Tuning a minibinder against a Fulvivirga thioesterase

The target is a thioesterase family protein from Fulvivirga, possibly one domain of it: MPYTHHIRVKEEHIDHMGHVNNVVYVQYVQDTAEAHWKNVANEEMIKGTLWIVIRHEIDYLSPAFAGDVLNATTWVEEAEGLKLPRFVSIKNQEGKDIIKARTLWCALDSKSHRPKRISEEMYTWFK

The starting design is a 70-residue minibinder: SEWDELEDRLIKAVRSGDAEEVRRVLKEIRSRFNLNVSDERIDEIVDYLLDDRDEVDDDILRALAPFLMQ

Backbone model:
Amino acid sequence: MPYTHHIRVKEEHIDHMGHVNNVVYVQYVQDTAEAHWKNVANEEMIKGTLWIVIRHEIDYLSPAFAGDVLNATTWVEEAEGLKLPRFVSIKNQEGKDIIKARTLWCALDSKSHRPKRISEEMYTWFK
Amino acid sequence: SEWDELEDRLIKAVRSGDAEEVRRVLKEIRSRFNLNVSDERIDEIVDYLLDDRDEVDDDILRALAPFLMQ
């Protein structure tokens, strides 16, 4: 099931070109993924799991400006071995597409840092 | 770069199953970047990288490598 995370664009995110710096969108994408994970996972799993990013693919569709309220919708698809694909779509308050992202993640055991598989149980949390 | 060369060596060593070379590269990373990582921790990393080498592909290894030595 898709998860929606709201972002208020801060002045510090704006470069002197007058809109959100493209690098900041990577932070928004990661913030959205973290919010989804913390919303669906229990405390034990949150403490026991670290996520590392393997790849970000981002399409920059329209600019965003200070004071905008962005709606970031995210969902996951079936893992490819140890790699979990996550999609993020960010729209502004008017429903305009700002960015679309496809990202790849790997879960680690937080103590050993050893990669671990995405279990069937974990998939049910994201659905 | 220095990191890219060491990363490539690490990946090659893991793919060949060469435990001594994996250990050697990790120790070189520790030395070159002045990291505070024990020999015992390095041995743990060597063991699971080799145990998991059929599942942990190069993309994962590249993402994992800078994190292992923290």
């Amino acid at each position: 099931m898709p998860y929606t995370h709201h972002i208020r664009v801060k002045e510090e995110h704006i470069d002197h070109m007058g809109h959100v710096n493209n690098v900041v969108y990577v932070q928004y994408v990661q913030d959205t993924a973290e919010a989804h994970w913390k919303n669906v996972a229990n405390e034990e799993m949150i403490k026991g799991t670290l996520w590392i990013v393997i790849r970000h693919e981002i399409d920059y569709l329209s600019p965003a400006f200070a004071g905008d309220v962005l709606n970031a919708t995210t969902w996951v698809e079936e893992a490819e071995g140890l790699k979990l694909p996550r999609f993020v779509s960010i729209k502004n308050q008017e429903g305009k597409d700002i960015i679309k992202a496809r990202t790849l993640w790997c879960a680690l055991d937080s103590k050993s840092h050893r990669p671990k598989r995405i279990s069937e149980e974990m998939y049910t949390w994201f659905k | 770069s220095e990191w890219d060369e060491l990363e490539d060596r690490l990946i090659k060593a893991v793919r060949s199953g060469d435990a001594e070379e994996v250990r050697r590269v990790l120790k070189e990373i520790r030395s070159r970047f002045n990291l505070n990582v024990s020999d015992e921790r390095i041995d743990e990393i060597v063991d699971y990288l080799l145990d998991d080498r059929d599942e942990v592909d190069d993309d994962i290894l590249r993402a994992l490598a800078p994190f292992l030595m923290q």

The site on the target combines a greasy stretch of strands, including Leu50, Ile52, Ile54, Cys106 and Leu108, with loops carrying Leu82, Ser112, His113 and Pro115. Arg55, Lys83, Arg114 and Arg117 supply positive charge. The binder meets this surface with its third and fourth helices and the loop between them. All structures and binding effects here are computed, and none has been measured.

1. Glu40Arg reverses a charge in the binder's third helix, at a position with no lasting target contact. The variant underperforms the starting design in silico. Arg40 finds no partner either, and although binder Asp51 gains a salt bridge to target Arg114, links to target Ser112, Pro115 and Arg117 disappear. Extra positive charge may be unwelcome near such a basic site.

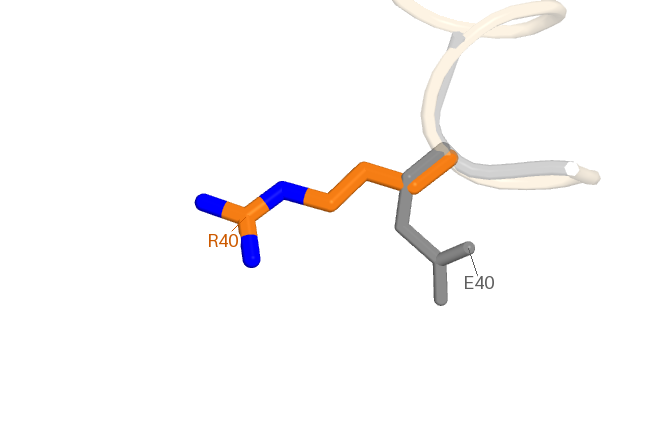
Glu40Arg, with the old binder laid onto the new pose and no target residue near enough to draw; close-ups show old side chains in gray, new ones in orange and target residues in blue. Dashes in these pictures mark polar contacts in a single prediction; the text follows the consensus of the predictions, so the two can differ.

2. Val56Ile/Asp59Glu/Ile60Leu alters the connecting loop and fourth helix. Val56 grazes target Leu82 and Pro115, Asp59 pairs with Lys83, and Ile60 rests on Leu82 and Lys83. The combination is predicted to be beneficial and becomes the best design so far. Ile56 remains peripheral, but Glu59 bridges both Arg55 and Lys83 on the target and lies against Ile54, while Leu60 meets Ile54, Leu82 and Cys106. Longer reach and a better hydrophobic fit probably help, though no replacement can be credited alone. All three carry forward.

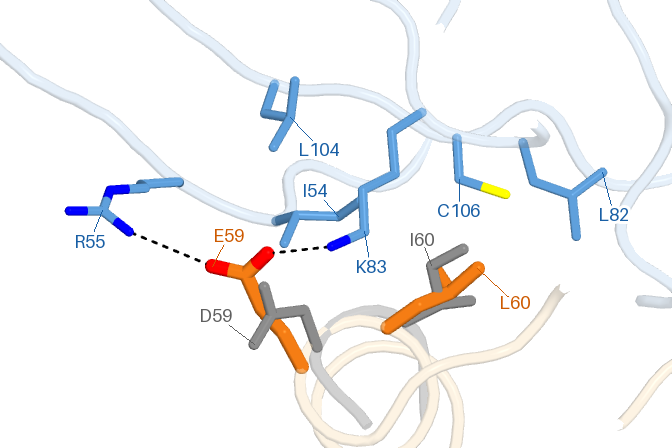
Ile60Leu and Asp59Glu beside target Ile54, Arg55, Leu82, Lys83, Leu104 and Cys106.

3. Asp52Glu/Leu60Ile/Phe67Ile changes the binder's salt bridge to target Arg114, its contact with Ile54, Leu82 and Cys106, and a residue that touches Ile52 and makes a backbone hydrogen bond to His113. This is predicted to be strongly deleterious. No reliable binding arrangement emerges, so there are no new contacts to interpret.

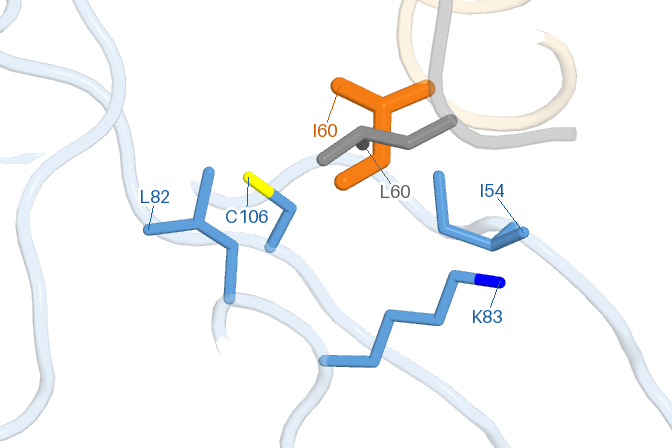
Leu60Ile with target Ile54, Leu82, Lys83 and Cys106.

4. In Arg41Tyr/Glu55Ala/Leu64Tyr, the outgoing Arg41 hydrogen-bonds to the backbone of target Ser112, Glu55 touches Leu82 and pairs with Arg117, and Leu64 sits against Ile52, Leu108 and Pro115. In silico, the variant falls far below the best design so far. Tyr41 has no stable partner, Ala55 loses the salt bridge, and Tyr64 keeps leucine's contacts while adding a hydrogen bond to the target's His113 backbone. The lost charge pair or the extra bulk at 64 could be responsible.

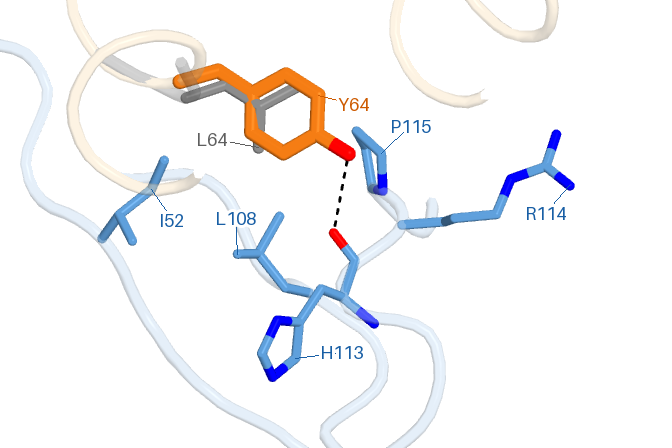
Leu64Tyr among target Ile52, Leu108, His113, Arg114 and Pro115.

5. Tyr48Phe/Glu55Arg/Ala63Gln involves Glu55 again, along with Ala63, which touches target Ile54, and Tyr48, which bonds to the Ser112 backbone and lies on Arg114 and Pro115. The set is predicted to be very harmful. Phe48 retains only the Arg114 contact, and the binder's new Arg55 sits near the like-charged target Arg117. Gln63 adds a hydrogen bond to the Ile54 backbone, apparently too little to offset the missing hydroxyl and likely repulsion.

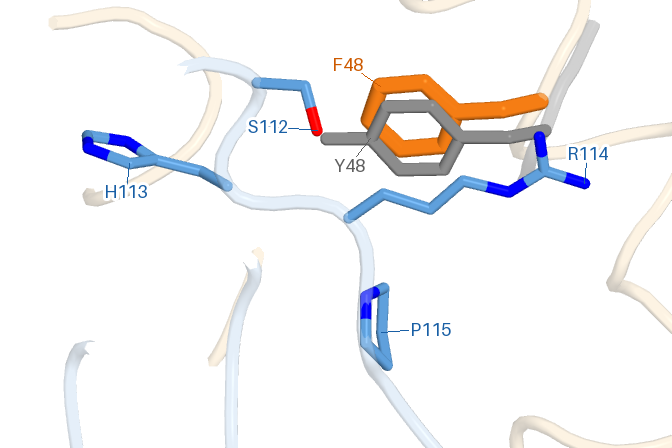
Tyr48Phe against target Ser112, His113, Arg114 and Pro115.

6. Glu55Met/Glu59Arg/Gln70Gly replaces the acids that pair with target Arg117, Arg55 and Lys83, plus a terminal residue that brushes His113. The variant underperforms badly in silico, and the model cannot place it with confidence. Removing two negative charges and adding a positive one plausibly spoils the match to this basic surface.

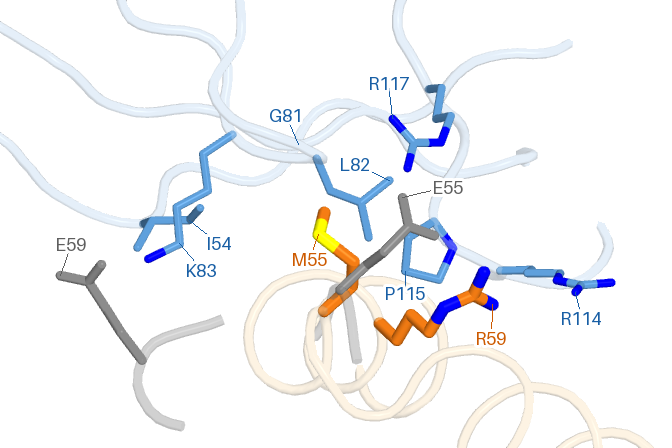
Glu59Arg and Glu55Met, laid onto the earlier design's pose, near target Ile54, Leu82, Lys83, Arg114 and Arg117.

7. Asp52Lys/Glu59Asp/Ala63Ile acts on the binder's partners for target Arg114, for Arg55 and Lys83, and for Ile54. The predicted effect is severely deleterious, with no trustworthy complex. Lysine facing Arg114 is one suspect, but the shorter acid and bulkier residue 63 may contribute.

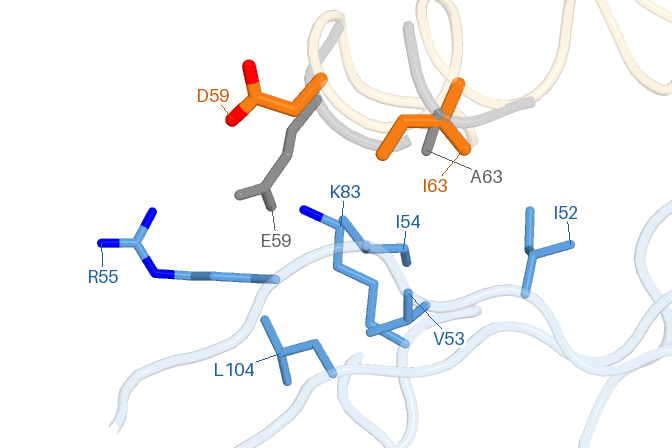
Glu59Asp and Ala63Ile near target Ile52, Val53, Ile54, Arg55, Lys83 and Leu104.

8. Arg41Asn/Ala63Ile/Leu64Lys swaps the residues touching target Ser112, Ile54, and the cluster of Ile52, Leu108 and Pro115, respectively. It too is predicted to be very harmful, and its docking is uncertain. Burying a charged lysine in that greasy cluster would be costly, though its effect is not isolated.

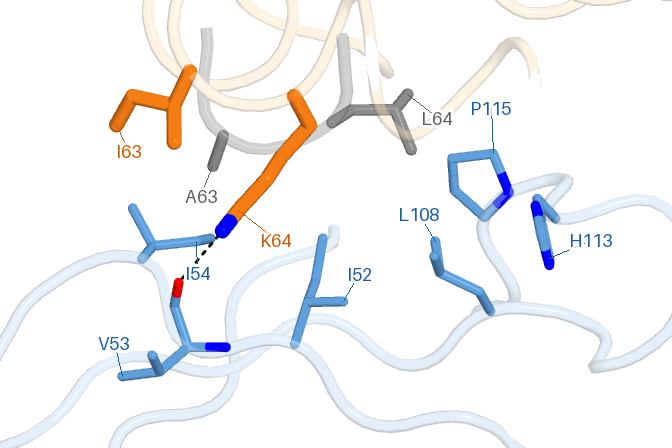
Leu64Lys and Ala63Ile with target Ile52, Val53, Ile54, Leu108, His113 and Pro115.

9. Glu55Asp/Asp57Gln/Ala63Met changes the acids paired with target Arg117 and Lys83, and the alanine on Ile54. In silico it underperforms by a wide margin. With no dependable structure, any explanation is tentative: a charge is gone, and methionine may crowd the strand.

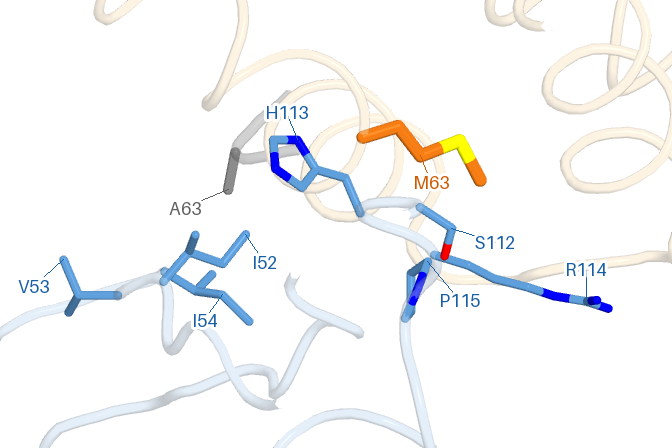
Ala63Met, laid onto the earlier design's pose, with target Ile52, Val53, Ile54 and Ser112 through Pro115.

10. Tyr48Met singles out the tyrosine that bonds to the target's Ser112 backbone and covers Arg114 and Pro115. This is predicted to be strongly deleterious. Methionine keeps both packing contacts but loses the hydrogen bond, and binder Arg41 stops packing against Ser112. Greasy contact alone seems insufficient here.

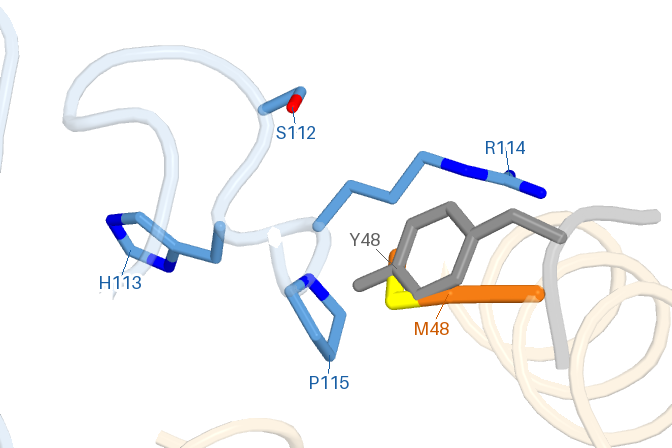
Tyr48Met beside target Ser112, His113, Arg114 and Pro115.

11. Glu55Phe/Ile56Leu/Phe67Gly replaces the partner of target Leu82 and Arg117, its lightly engaged neighbor, and the ring on Ile52. The variant heavily underperforms in silico. Phe55 touches Leu82 without a salt bridge, Leu56 stays marginal, and Gly67 keeps only the backbone bond to target His113. Lost packing, a lost charge pair and glycine's tendency to loosen helices are all plausible causes.

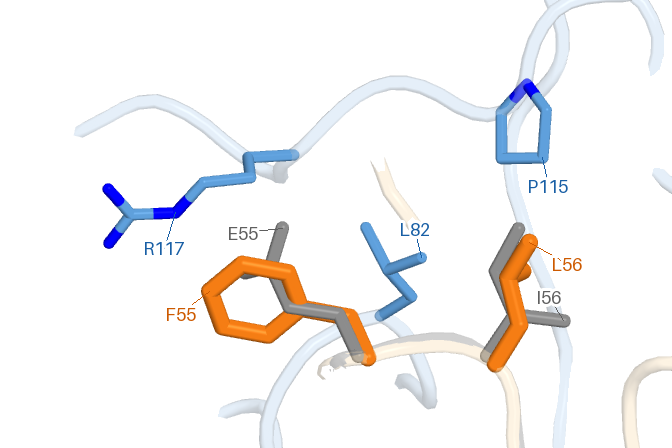
Glu55Phe and Ile56Leu near target Leu82, Pro115 and Arg117.

12. Arg41Tyr, on its own, replaces the arginine that touches target Ser112 and bonds to its backbone. It outperforms the best design so far by a large margin in silico and carries forward. Tyr41 both packs against and hydrogen-bonds to target His113. Binder Phe67 gives up its backbone bond to that histidine and now lies against Leu50, Leu108 and His113 as well as Ile52. The tyrosine may hold the histidine where both rings can pack well, and the other replacements in variant 4 apparently masked this benefit.

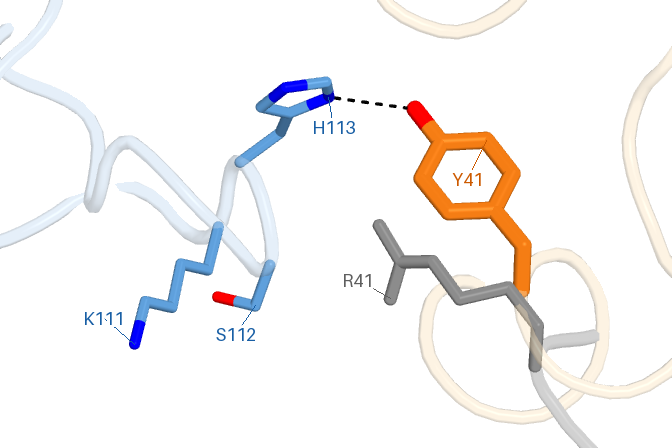
Arg41Tyr with target Lys111, Ser112 and His113.

13. Tyr48Gln changes a residue that now bonds to the backbone of both Ser112 and His113 on the target, while covering Arg114 and Pro115. The replacement is predicted to be very harmful. Gln48 touches only Arg114, binder Tyr41 lets go of His113, and binder Asp52 loses its salt bridge. Polarity without the ring's shape and reach seems insufficient too.

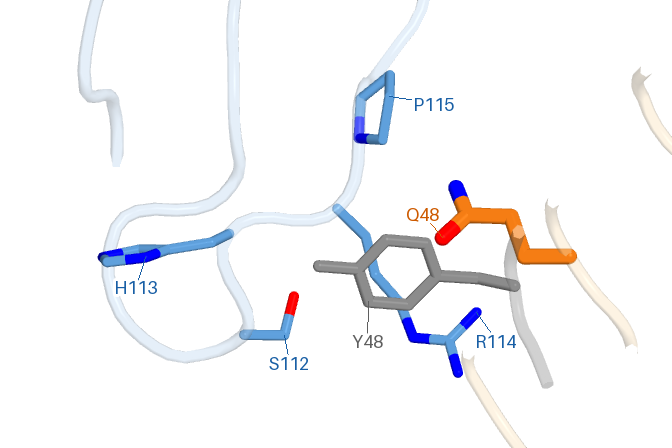
Tyr48Gln facing target Ser112, His113, Arg114 and Pro115.

14. Tyr41Leu puts an aliphatic side chain in place of the ring engaging target His113. The variant underperforms sharply in silico. Leu41 makes no persistent contact, and binder Phe67 returns to its earlier arrangement, losing its packing with target Leu50, Leu108 and His113. This supports the idea that the two rings work together.

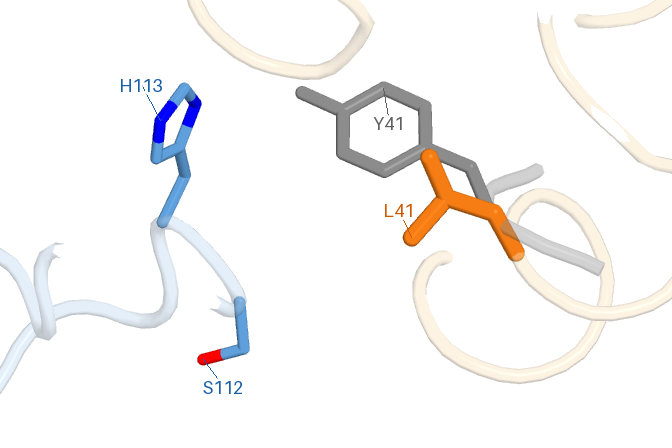
Tyr41Leu next to target Ser112 and His113.

15. Leu64Ile moves a branch point in the side chain nestled against target Ile52, Leu108 and Pro115. Subtle as that is, it is predicted to be strongly deleterious. Ile64 misses Leu108, binder Tyr41 shifts from His113 to the Ser112 backbone, and binder Tyr48 loses its own bond to Ser112. Leucine's exact shape probably helps seat the surrounding interface.

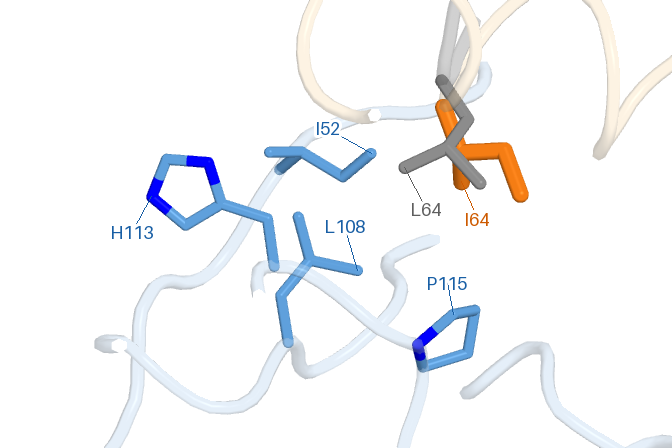
Leu64Ile among target Ile52, Leu108, His113 and Pro115.

16. Tyr48His/Glu55Asn/Phe67Tyr alters the tyrosine on the target's Ser112 to Pro115 loop, the partner of Arg117, and the ring on Leu50, Ile52, Leu108 and His113. The trio is predicted to be very harmful. His48 touches only Arg114, Asn55 trades the salt bridge for a hydrogen bond, and Tyr67 packs only with Ile52, though its backbone bonds to His113. Binder Tyr41 and Leu68 also disengage from His113, so the damage may have several sources.

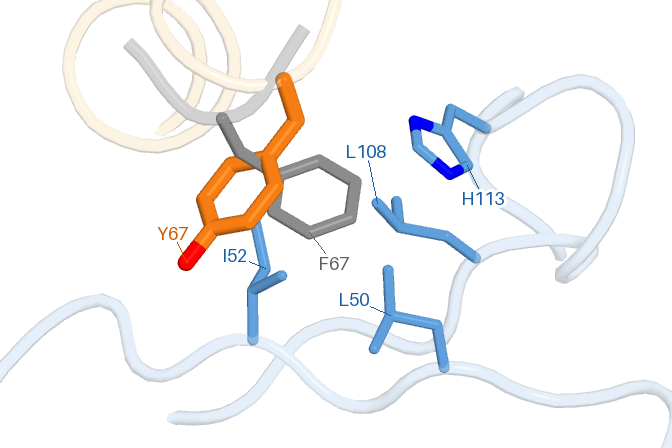
Phe67Tyr with target Leu50, Ile52, Leu108 and His113.

17. Glu55Asp/Ala63Leu/Leu68Ile changes the residues contacting target Leu82 and Arg117, Ile54, and His113, respectively. The variant underperforms greatly in silico. All three positions keep their partners, and only binder Tyr41's packing against His113 is lost. The contacts do not readily explain so large a drop.

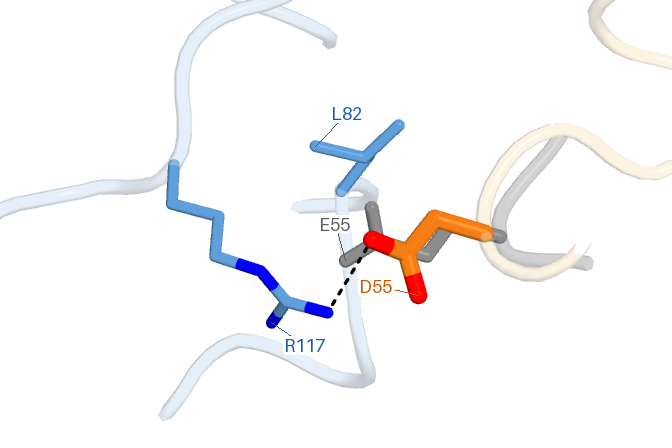
Glu55Asp beside target Leu82 and Arg117.

18. Glu20Gly/Tyr48Met/Gln70Ser combines two positions lacking regular target contact with the tyrosine bonded to the target's Ser112 and His113 backbone. It is predicted to be severely deleterious. Met48 covers Arg114 and Pro115 without those bonds. Binder Asp51 gains a salt bridge to Arg114, but binder Tyr41 and Leu64 lose packing with His113 and Pro115, respectively. Variant 10 makes Met48 the leading suspect, although glycine could also weaken the second helix.

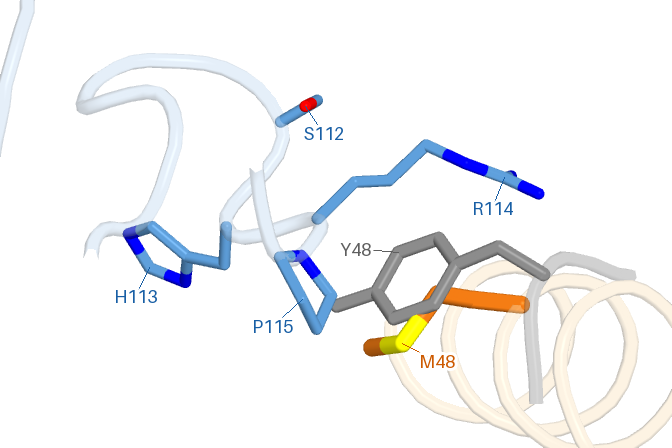
Tyr48Met against target Ser112, His113, Arg114 and Pro115.

The best design overall is variant 12, which carries Arg41Tyr/Val56Ile/Asp59Glu/Ile60Leu and far outperforms the start in silico, with a confidently modelled interface: SEWDELEDRLIKAVRSGDAEEVRRVLKEIRSRFNLNVSDEYIDEIVDYLLDDRDEIDDELLRALAPFLMQ

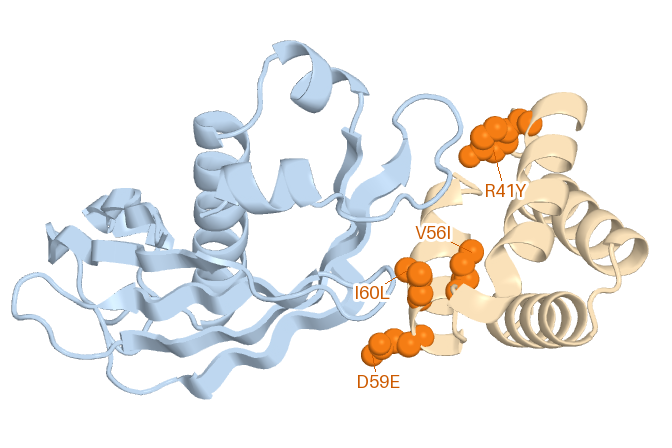
The final complex, with the target in pale blue, the binder in pale orange and side chains that differ from the start as orange spheres.

For this target, the predictions favor tyrosines at binder positions 41 and 48, each combining packing with hydrogen bonding along the target's Ser112 to Pro115 loop. On the greasy strands they favor Leu60, Leu64 and Phe67 from the binder, with a small Ala63 against target Ile54. Around that core they favor acids: binder Asp52 for target Arg114, Glu55 for Arg117, Asp57 for Lys83, and Glu59 for Arg55 and Lys83.

The evidence from single replacements is clearest at 41, 48 and 64, while the other preferences rest on combined changes. The predictions argue against giving up either tyrosine or reshaping Leu64 and, more tentatively, against enlarging residue 63, removing those acids or bringing positive charge toward the target's basic residues.